Redesigning a nanobody against a VapC toxin

The target, a VapC family toxin of a type II toxin-antitoxin system from Ectothiorhodospiraceae: MSSARRVYLDTGVLISAFRGEDELANRALEVLDDPDVCLVLSEYVRLEVLPKPIFHKNLSEERFLQEVIGVSECIESTREIRDQAFTLACTYYLNTIDALHVSAAIAAKVDEIITLENSTKPMCNVREIVVRSLRDAG

The starting binder, a nanobody of 117 residues: QVQLVESGGGLVQPGGSLRLSCAASRSRFFLYDVGWYRQAPGKERESVASHSFDGIINYADSVKGRFTISRDNAKNTVYLQMNSLKPEDTAVYYCTTSYPFRPELSWGQGTQVTVSS

Co-folded model of the target and the binder:
Amino acid sequence: MSSARRVYLDTGVLISAFRGEDELANRALEVLDDPDVCLVLSEYVRLEVLPKPIFHKNLSEERFLQEVIGVSECIESTREIRDQAFTLACTYYLNTIDALHVSAAIAAKVDEIITLENSTKPMCNVREIVVRSLRDAG
Amino acid sequence: QVQLVESGGGLVQPGGSLRLSCAASRSRFFLYDVGWYRQAPGKERESVASHSFDGIINYADSVKGRFTISRDNAKNTVYLQMNSLKPEDTAVYYCTTSYPFRPELSWGQGTQVTVSS
Repeated sequence: MSSARRVYLDTGVLISAFRGEDELANRALEVLDDPDVCLVLSEYVRLEVLPKPIFHKNLSEERFLQEVIGVSECIESTREIRDQAFTLACTYYLNTIDALHVSAAIAAKVDEIITLENSTKPMCNVREIVVRSLRDAG
Repeated sequence: QVQLVESGGGLVQPGGSLRLSCAASRSRFFLYDVGWYRQAPGKERESVASHSFDGIINYADSVKGRFTISRDNAKNTVYLQMNSLKPEDTAVYYCTTSYPFRPELSWGQGTQVTVSS
């Protein structure tokens, strides 16, 4: 059993780390930079973040995202994950992408999901896995 | 909280060469822009060379053609190859890192380079 904490990042965290200039962006960078954190992502994250910089030829953004993805465990989309996402969306009133993120994180057995969503949002009410918002202090 | 440790400084004759190394720890090195600064006695710190996370390299005019910055992300290390050294290159050399697009620098403790006969 690894002593490293396994953390699933939603797409807002990655986008804010690259593009942001505020305290939330700094918190996002600190998570990405922490060598004691095992980063976990999914094909859903990849699909959300890479097409735009590739299409627009934003080479620096593309390279940053590819480096982060490259050091992360990347969860494949499976029927089981998609079926579980449907159940989670029904149970917690999650939008499509949040449900897929939560389902992928559960399947990967991460210690927590880190998000930029307000802690009052439905994603933060999921009971099957720890969800931590960077909008909360510390 | 990156930690930076420089090595490779020393005393060398004019025209000689030195290779500086800087090992980074407690961070994911590939995320950083890296660079070298130097400070001669009684002068302000000045940028010598920089290497962005995405491969853009810049040099101070005074060292172009003589110094080469490189990095090895797998070893969390940045290098400065210094050739054709001049007495004017005498300084404490500092390894630096920063997150891309952020102004704040992290600094090593420095390594002395002395060029004299």

The site was mostly helical. On the target, a stretch from Asn26 to Asp33 led into a loop and a strand bearing Val37 and Leu39. Another helix supplied Ser60, Arg63, Phe64, Glu67, Val68 and Val71, and a nearby loop held Phe18 to Gly20. All three of the nanobody's binding loops took part: CDR1 through Arg28 and residues 30 to 32, CDR2 through Phe53 and Asp54, and CDR3 through Tyr99, Phe101 and Arg102. Numbering runs sequentially along each chain, with no antibody scheme.

Every structure and outcome here was computed, and none was checked by experiment. Each design was built on the running best and compared with it.

1. Arginine 26 to serine and arginine 28 to leucine: predicted binding deteriorated sharply, and the binder could not be placed reliably. Arg26 had only grazed the target, but Arg28 had hydrogen-bonded to the backbone of the target's Leu32, Asp34 and Val37. A leucine side chain cannot make such bonds, so that change was the likelier cause.

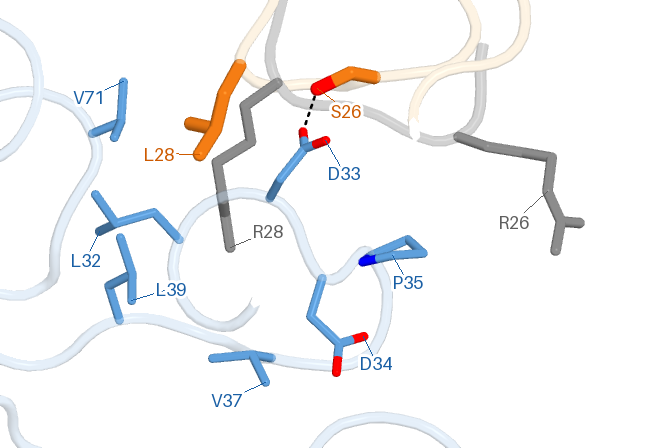
Arginine 28 to leucine and arginine 26 to serine near the target's Leu32, Asp33 and Val37, with old side chains gray, new ones orange and target residues blue. The close-ups each come from a single predicted structure, whose polar contacts are dashed; the discussion ignores those that don't recur across predictions.

2. With serine 27 to tyrosine and phenylalanine 30 to tyrosine, modelled binding came out weaker. Tyr27 lay against the target's Asp33, Asp34 and Pro35, and the binder's Arg26 gained a salt bridge to Asp33. However, Arg28 lost its hold on that aspartate, and Tyr30 lacked phenylalanine's contact with the target's Val68. The added bulk may have shifted CDR1.

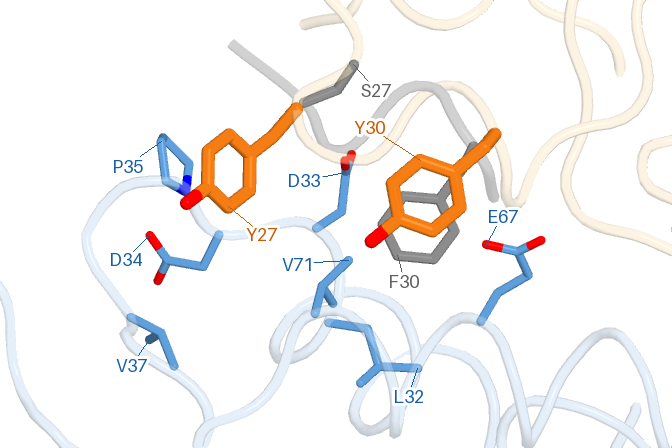
Serine 27 to tyrosine and phenylalanine 30 to tyrosine, with the target's Asp33, Pro35, Glu67 and Val71.

3. Changing phenylalanine 53 to tyrosine and tyrosine 99 to asparagine was expected to make recognition much poorer, and no dependable pose emerged. Phe53 had rested on the target's Ser60 and Phe64, while Tyr99 had covered its Leu29 and hydrogen-bonded to its Asp33. Asparagine may have been too short to fill that space.

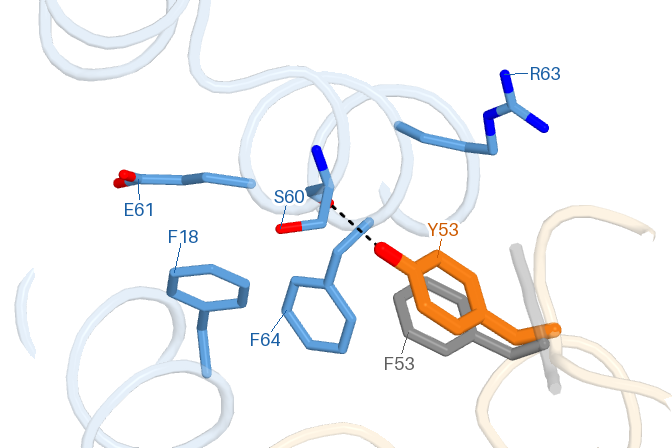
Phenylalanine 53 to tyrosine, with the target's Ser60, Arg63 and Phe64.

4. Between the running best and a variant with leucine 31 to isoleucine and phenylalanine 101 to serine, neither was predicted to bind better. Ile31 kept the target's Asp33 and Phe64 but lost Leu32. Ser101 gave up the target's Phe18, which the binder's Phe53 picked up, perhaps in compensation. The starting design stayed in place.

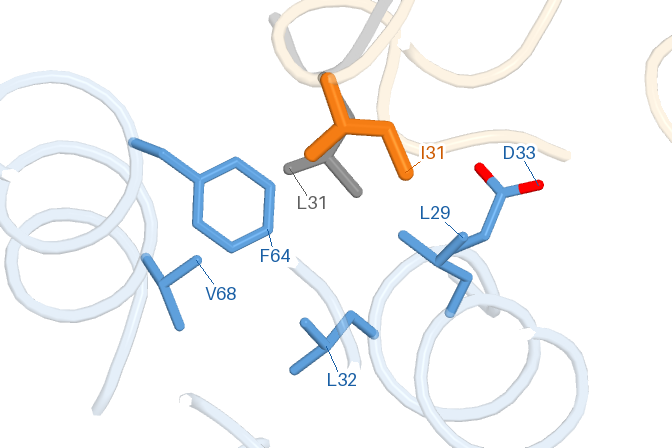
Leucine 31 to isoleucine, with the target's Leu32, Asp33 and Phe64.

5. For the variant with tyrosine 32 to arginine and tyrosine 99 to phenylalanine, computed binding strength grew, making it the running best. Both tyrosines had hydrogen-bonded to the target's Asp33. Arg32 now formed a salt bridge with it, while Phe99 kept the ring contacts with the target's Leu29 and Asp33. A positive partner plausibly suited this carboxylate better than neutral hydroxyls, though neither change was tested alone.

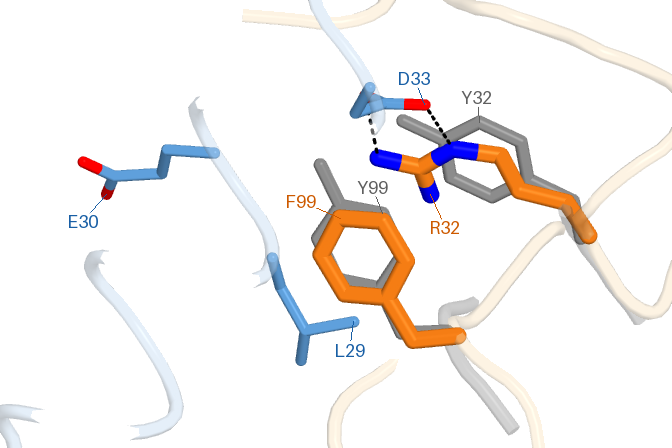
Tyrosine 32 to arginine and tyrosine 99 to phenylalanine, with the target's Leu29, Glu30 and Asp33.

6. Phenylalanine 30 to tyrosine and arginine 102 to glutamate: predicted binding fell below the running best. Arg102 had hydrogen-bonded to the backbone of the target's Ala17 and Gly20, whereas Glu102 only brushed its Asn26 and Leu29. Glutamate cannot donate hydrogen bonds to backbone carbonyls, which probably mattered. Tyr30 also lost the target's Glu67, and the binder's Asp54 lost its bond to Ser60 on that helix.

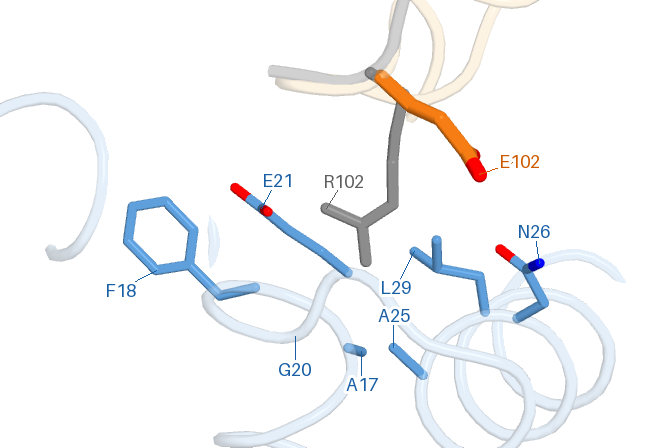
Arginine 102 to glutamate, with the target's Ala17, Gly20, Asn26 and Leu29.

7. Recognition was expected to suffer greatly from phenylalanine 99 to isoleucine and arginine 102 to lysine. Ile99 still touched the target's Leu29 but no longer reached Asp33. Lys102 kept the bond to the target's Gly20 while losing Ala17 and Leu29. Charge alone may not replace arginine's broad guanidinium group, although either change could have done the damage.

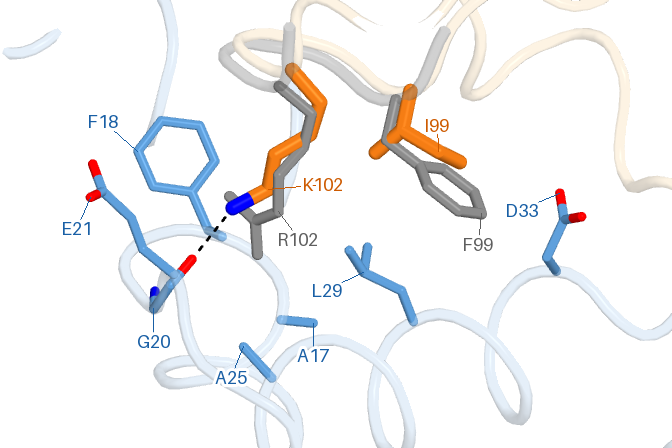
Phenylalanine 99 to isoleucine and arginine 102 to lysine, with the target's Ala17, Gly20, Leu29 and Asp33.

8. With leucine 31 to isoleucine, arginine 32 back to tyrosine, serine 98 to glycine and proline 100 to leucine, modelled binding came out weaker. The salt bridge to the target's Asp33 reverted to a hydrogen bond, and the binder's Phe99 lost that residue. Ile31 lost the target's Val68, Leu100 traded its Phe64 for Phe18, and position 98 made no lasting contact either way. The result was consistent with a preference for Arg32, without isolating it.

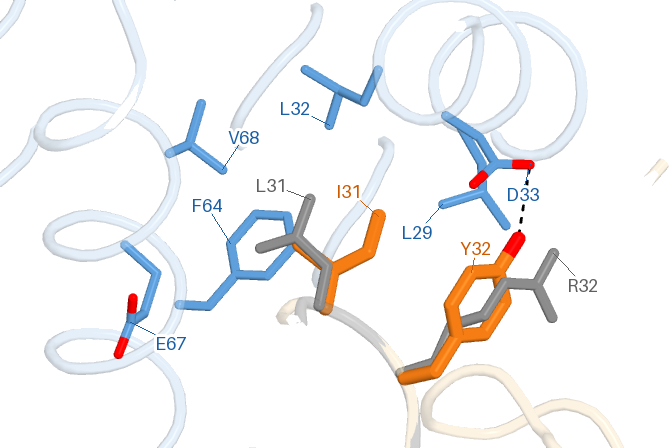
Leucine 31 to isoleucine and arginine 32 to tyrosine, with the target's Asp33, Phe64 and Val68.

9. Set against a variant with serine 27 to alanine, phenylalanine 30 to valine, leucine 31 to proline and aspartate 54 to arginine, the running best was by far the better predicted binder. The variant found no convincing placement. Alanine removed a hydroxyl that had bonded to the target's Asp33, and valine and proline shortened side chains facing the helix that carries its Val68 and Val71. Arg54 may also have been repelled by the target's Arg63.

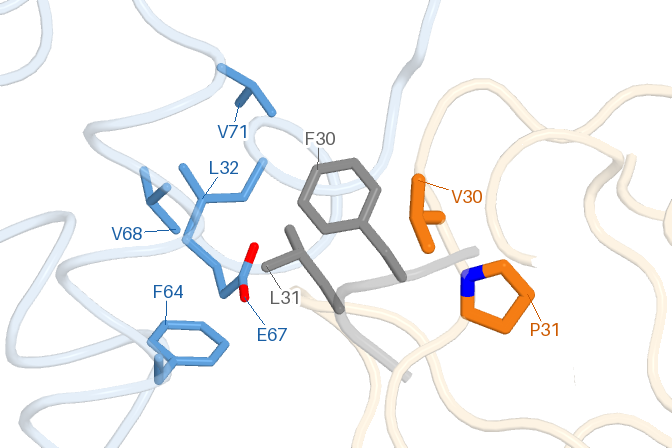
Leucine 31 to proline and phenylalanine 30 to valine, laid onto the earlier design's pose, with the target's Phe64, Val68 and Val71.

10. For serine 27 to threonine with phenylalanine 30 to lysine, computed binding strengthened, and both changes were carried forward. Thr27 preserved the hydrogen bond to the target's Asp33. Lys30 gave up the target's Val71 but formed a salt bridge with its Glu67, and the binder's Asp54 exchanged a bond to the target's Ser60 for a salt bridge with Arg63. Better charge pairing along this helix may explain the gain.

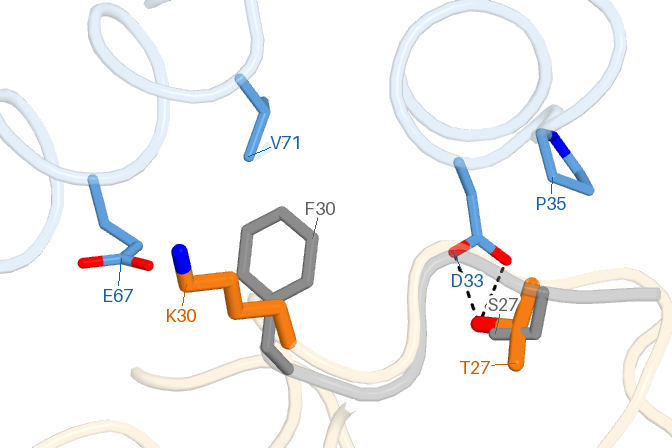
Serine 27 to threonine and phenylalanine 30 to lysine, with the target's Asp33, Glu67 and Val71.

11. Threonine 27 to serine and phenylalanine 99 to lysine: predicted binding held about steady, so the running best stayed. Lys99 left the target's Leu29, remained against Asp33 and gained a salt bridge with Glu30. Ser27 lost the hydrogen bond to the target's Asp33, and the binder's Arg28 and Lys30 shed some packing. Gains and losses seemed to cancel.

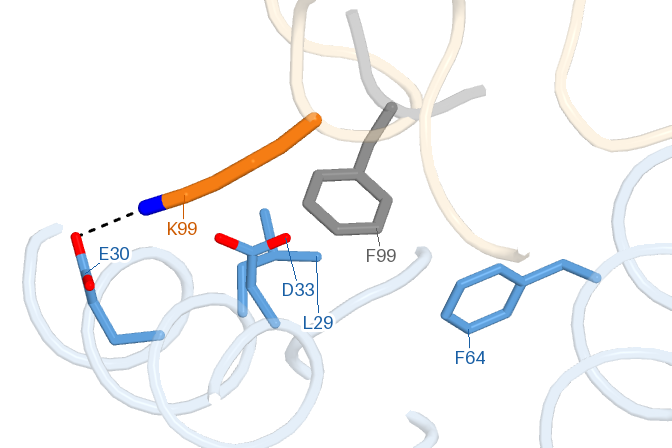
Phenylalanine 99 to lysine, with the target's Leu29, Glu30 and Asp33.

12. Changing threonine 27 to asparagine and arginine 102 to valine was expected to impair recognition severely. Val102 touched the target's Leu29 but could not replace arginine's hydrogen bonds to its Ala17 and Asn26. Asn27 only skimmed the target's Asp33, and the binder's Arg28 lost its grip there too. CDR1 and CDR3 thus appeared to loosen together.

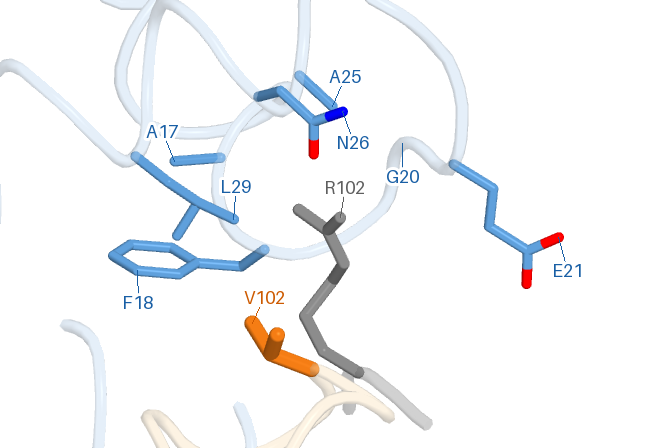
Arginine 102 to valine, with the target's Ala17, Asn26 and Leu29.

13. With arginine 26 to glycine, lysine 30 to glutamine, phenylalanine 53 to tyrosine and phenylalanine 99 to lysine, modelled binding came out stronger, giving a new running best. Gly26 stayed peripheral, and Gln30 swapped the salt bridge with the target's Glu67 for contact with Val71. Tyr53 kept the target's Phe64 and Glu67, Lys99 kept only Asp33, and the binder's Phe101 newly met the target's Arg19. These contacts did not readily explain the gain. Tyr53 was evidently tolerated here, which pointed toward Asn99 as the trouble in design 3.

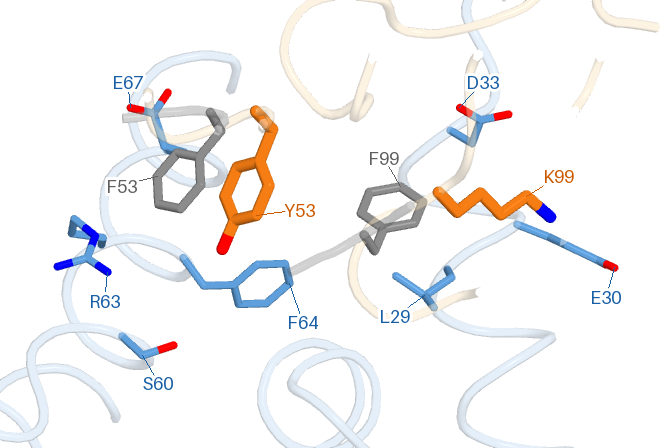
Phenylalanine 53 to tyrosine and phenylalanine 99 to lysine, with the target's Asp33, Phe64 and Glu67.

14. Of the running best and a variant with arginine 28 to asparagine and phenylalanine 101 to tryptophan, the former was predicted to bind much better. Trp101 met the same target residues as phenylalanine: Phe18, Arg19 and Phe64. Asn28 held the target's Leu32 and Asp33 but no longer bonded to Asp34 and Val37 or reached Leu39 and Val71. Arginine's lost reach was the likelier explanation.

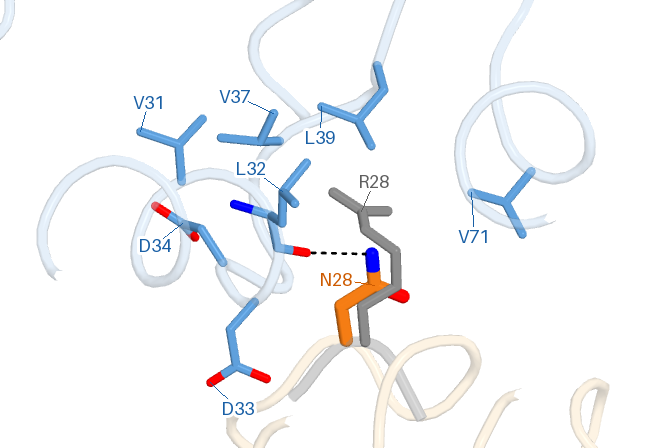
Arginine 28 to asparagine, with the target's Leu32, Asp34, Val37 and Leu39.

15. For arginine 32 to glycine, tyrosine 53 to leucine, proline 100 to isoleucine and arginine 102 to threonine, computed binding strength shrank drastically, leaving no trustworthy pose. Pro100 had contributed little contact. The other changes removed the side chains that had paired with the target's Asp33, rested on its Phe64 and bonded to its Gly20 and Asn26, probably weakening every loop at once.

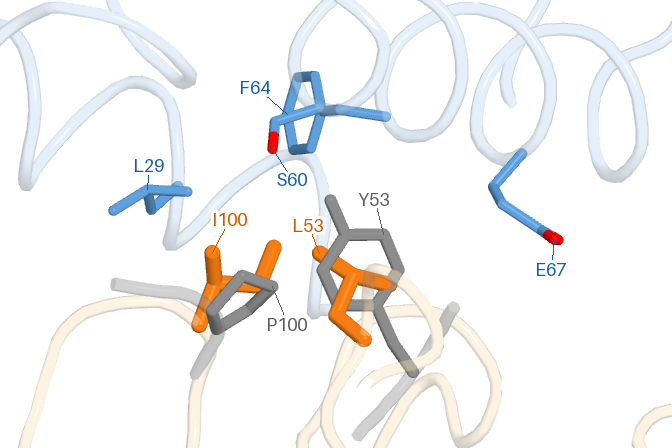
Tyrosine 53 to leucine and proline 100 to isoleucine, with the target's Leu29, Phe64 and Glu67.

16. Glycine 26 to tyrosine, arginine 28 to asparagine, arginine 32 to asparagine and tyrosine 53 to valine: predicted binding deteriorated steeply, and the binder could not be positioned with confidence. Position 26 had been marginal, but the arginines had gripped the target at and around Asp33, and Tyr53 had covered its Phe64. Short, neutral replacements presumably could not do that work.

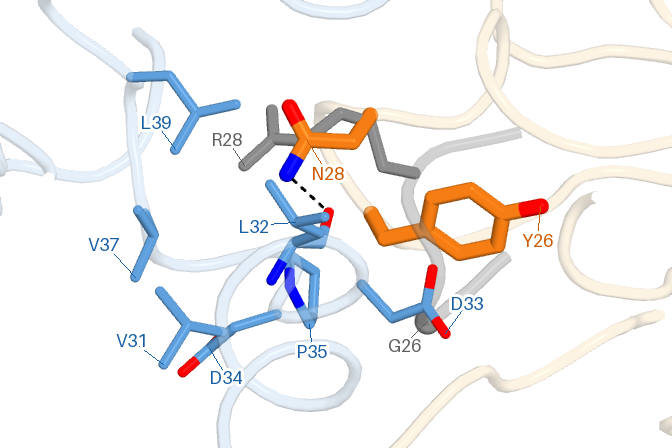
Arginine 28 to asparagine and glycine 26 to tyrosine, with the target's Asp33, Asp34, Pro35 and Val37.

The best overall was design 13, predicted to bind far better than the start and with a confidently modelled interface. It differed from the start by Gly26, Thr27, Gln30, Arg32, Tyr53 and Lys99.

Its sequence: QVQLVESGGGLVQPGGSLRLSCAASGTRFQLRDVGWYRQAPGKERESVASHSYDGIINYADSVKGRFTISRDNAKNTVYLQMNSLKPEDTAVYYCTTSKPFRPELSWGQGTQVTVSS

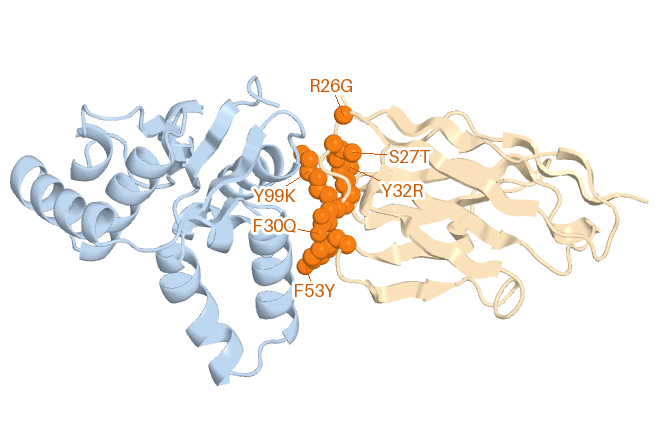
The final complex, with the target pale blue, the binder pale orange and side chains that differ from the start as orange spheres.

Changes always came in groups, so the lessons for single positions are inferences. The predictions favor a binder that surrounds the target's Asp33, with Arg32 supplying a salt bridge, a small hydroxyl side chain at 27, and phenylalanine or lysine alongside at 99. They also favor long arginines that bond to the target's backbone: Arg28 at Leu32, Asp34 and Val37, and Arg102 near Gly20. Every design that replaced either fared worse, even with lysine at 102.

Along the target's Arg63 to Val71 helix, the predictions favor an aromatic ring at binder position 53 against Phe64, Asp54 opposite Arg63, a hydrophobic side chain such as leucine at 31, and flexible lysine or glutamine at 30. Positions 26 and 101 appeared more forgiving. The choices to avoid, judging by the designs that carried them, are tyrosine or asparagine at 27, tyrosine at 30, asparagine or isoleucine at 99, and short side chains in place of Arg28, Arg32 or Arg102.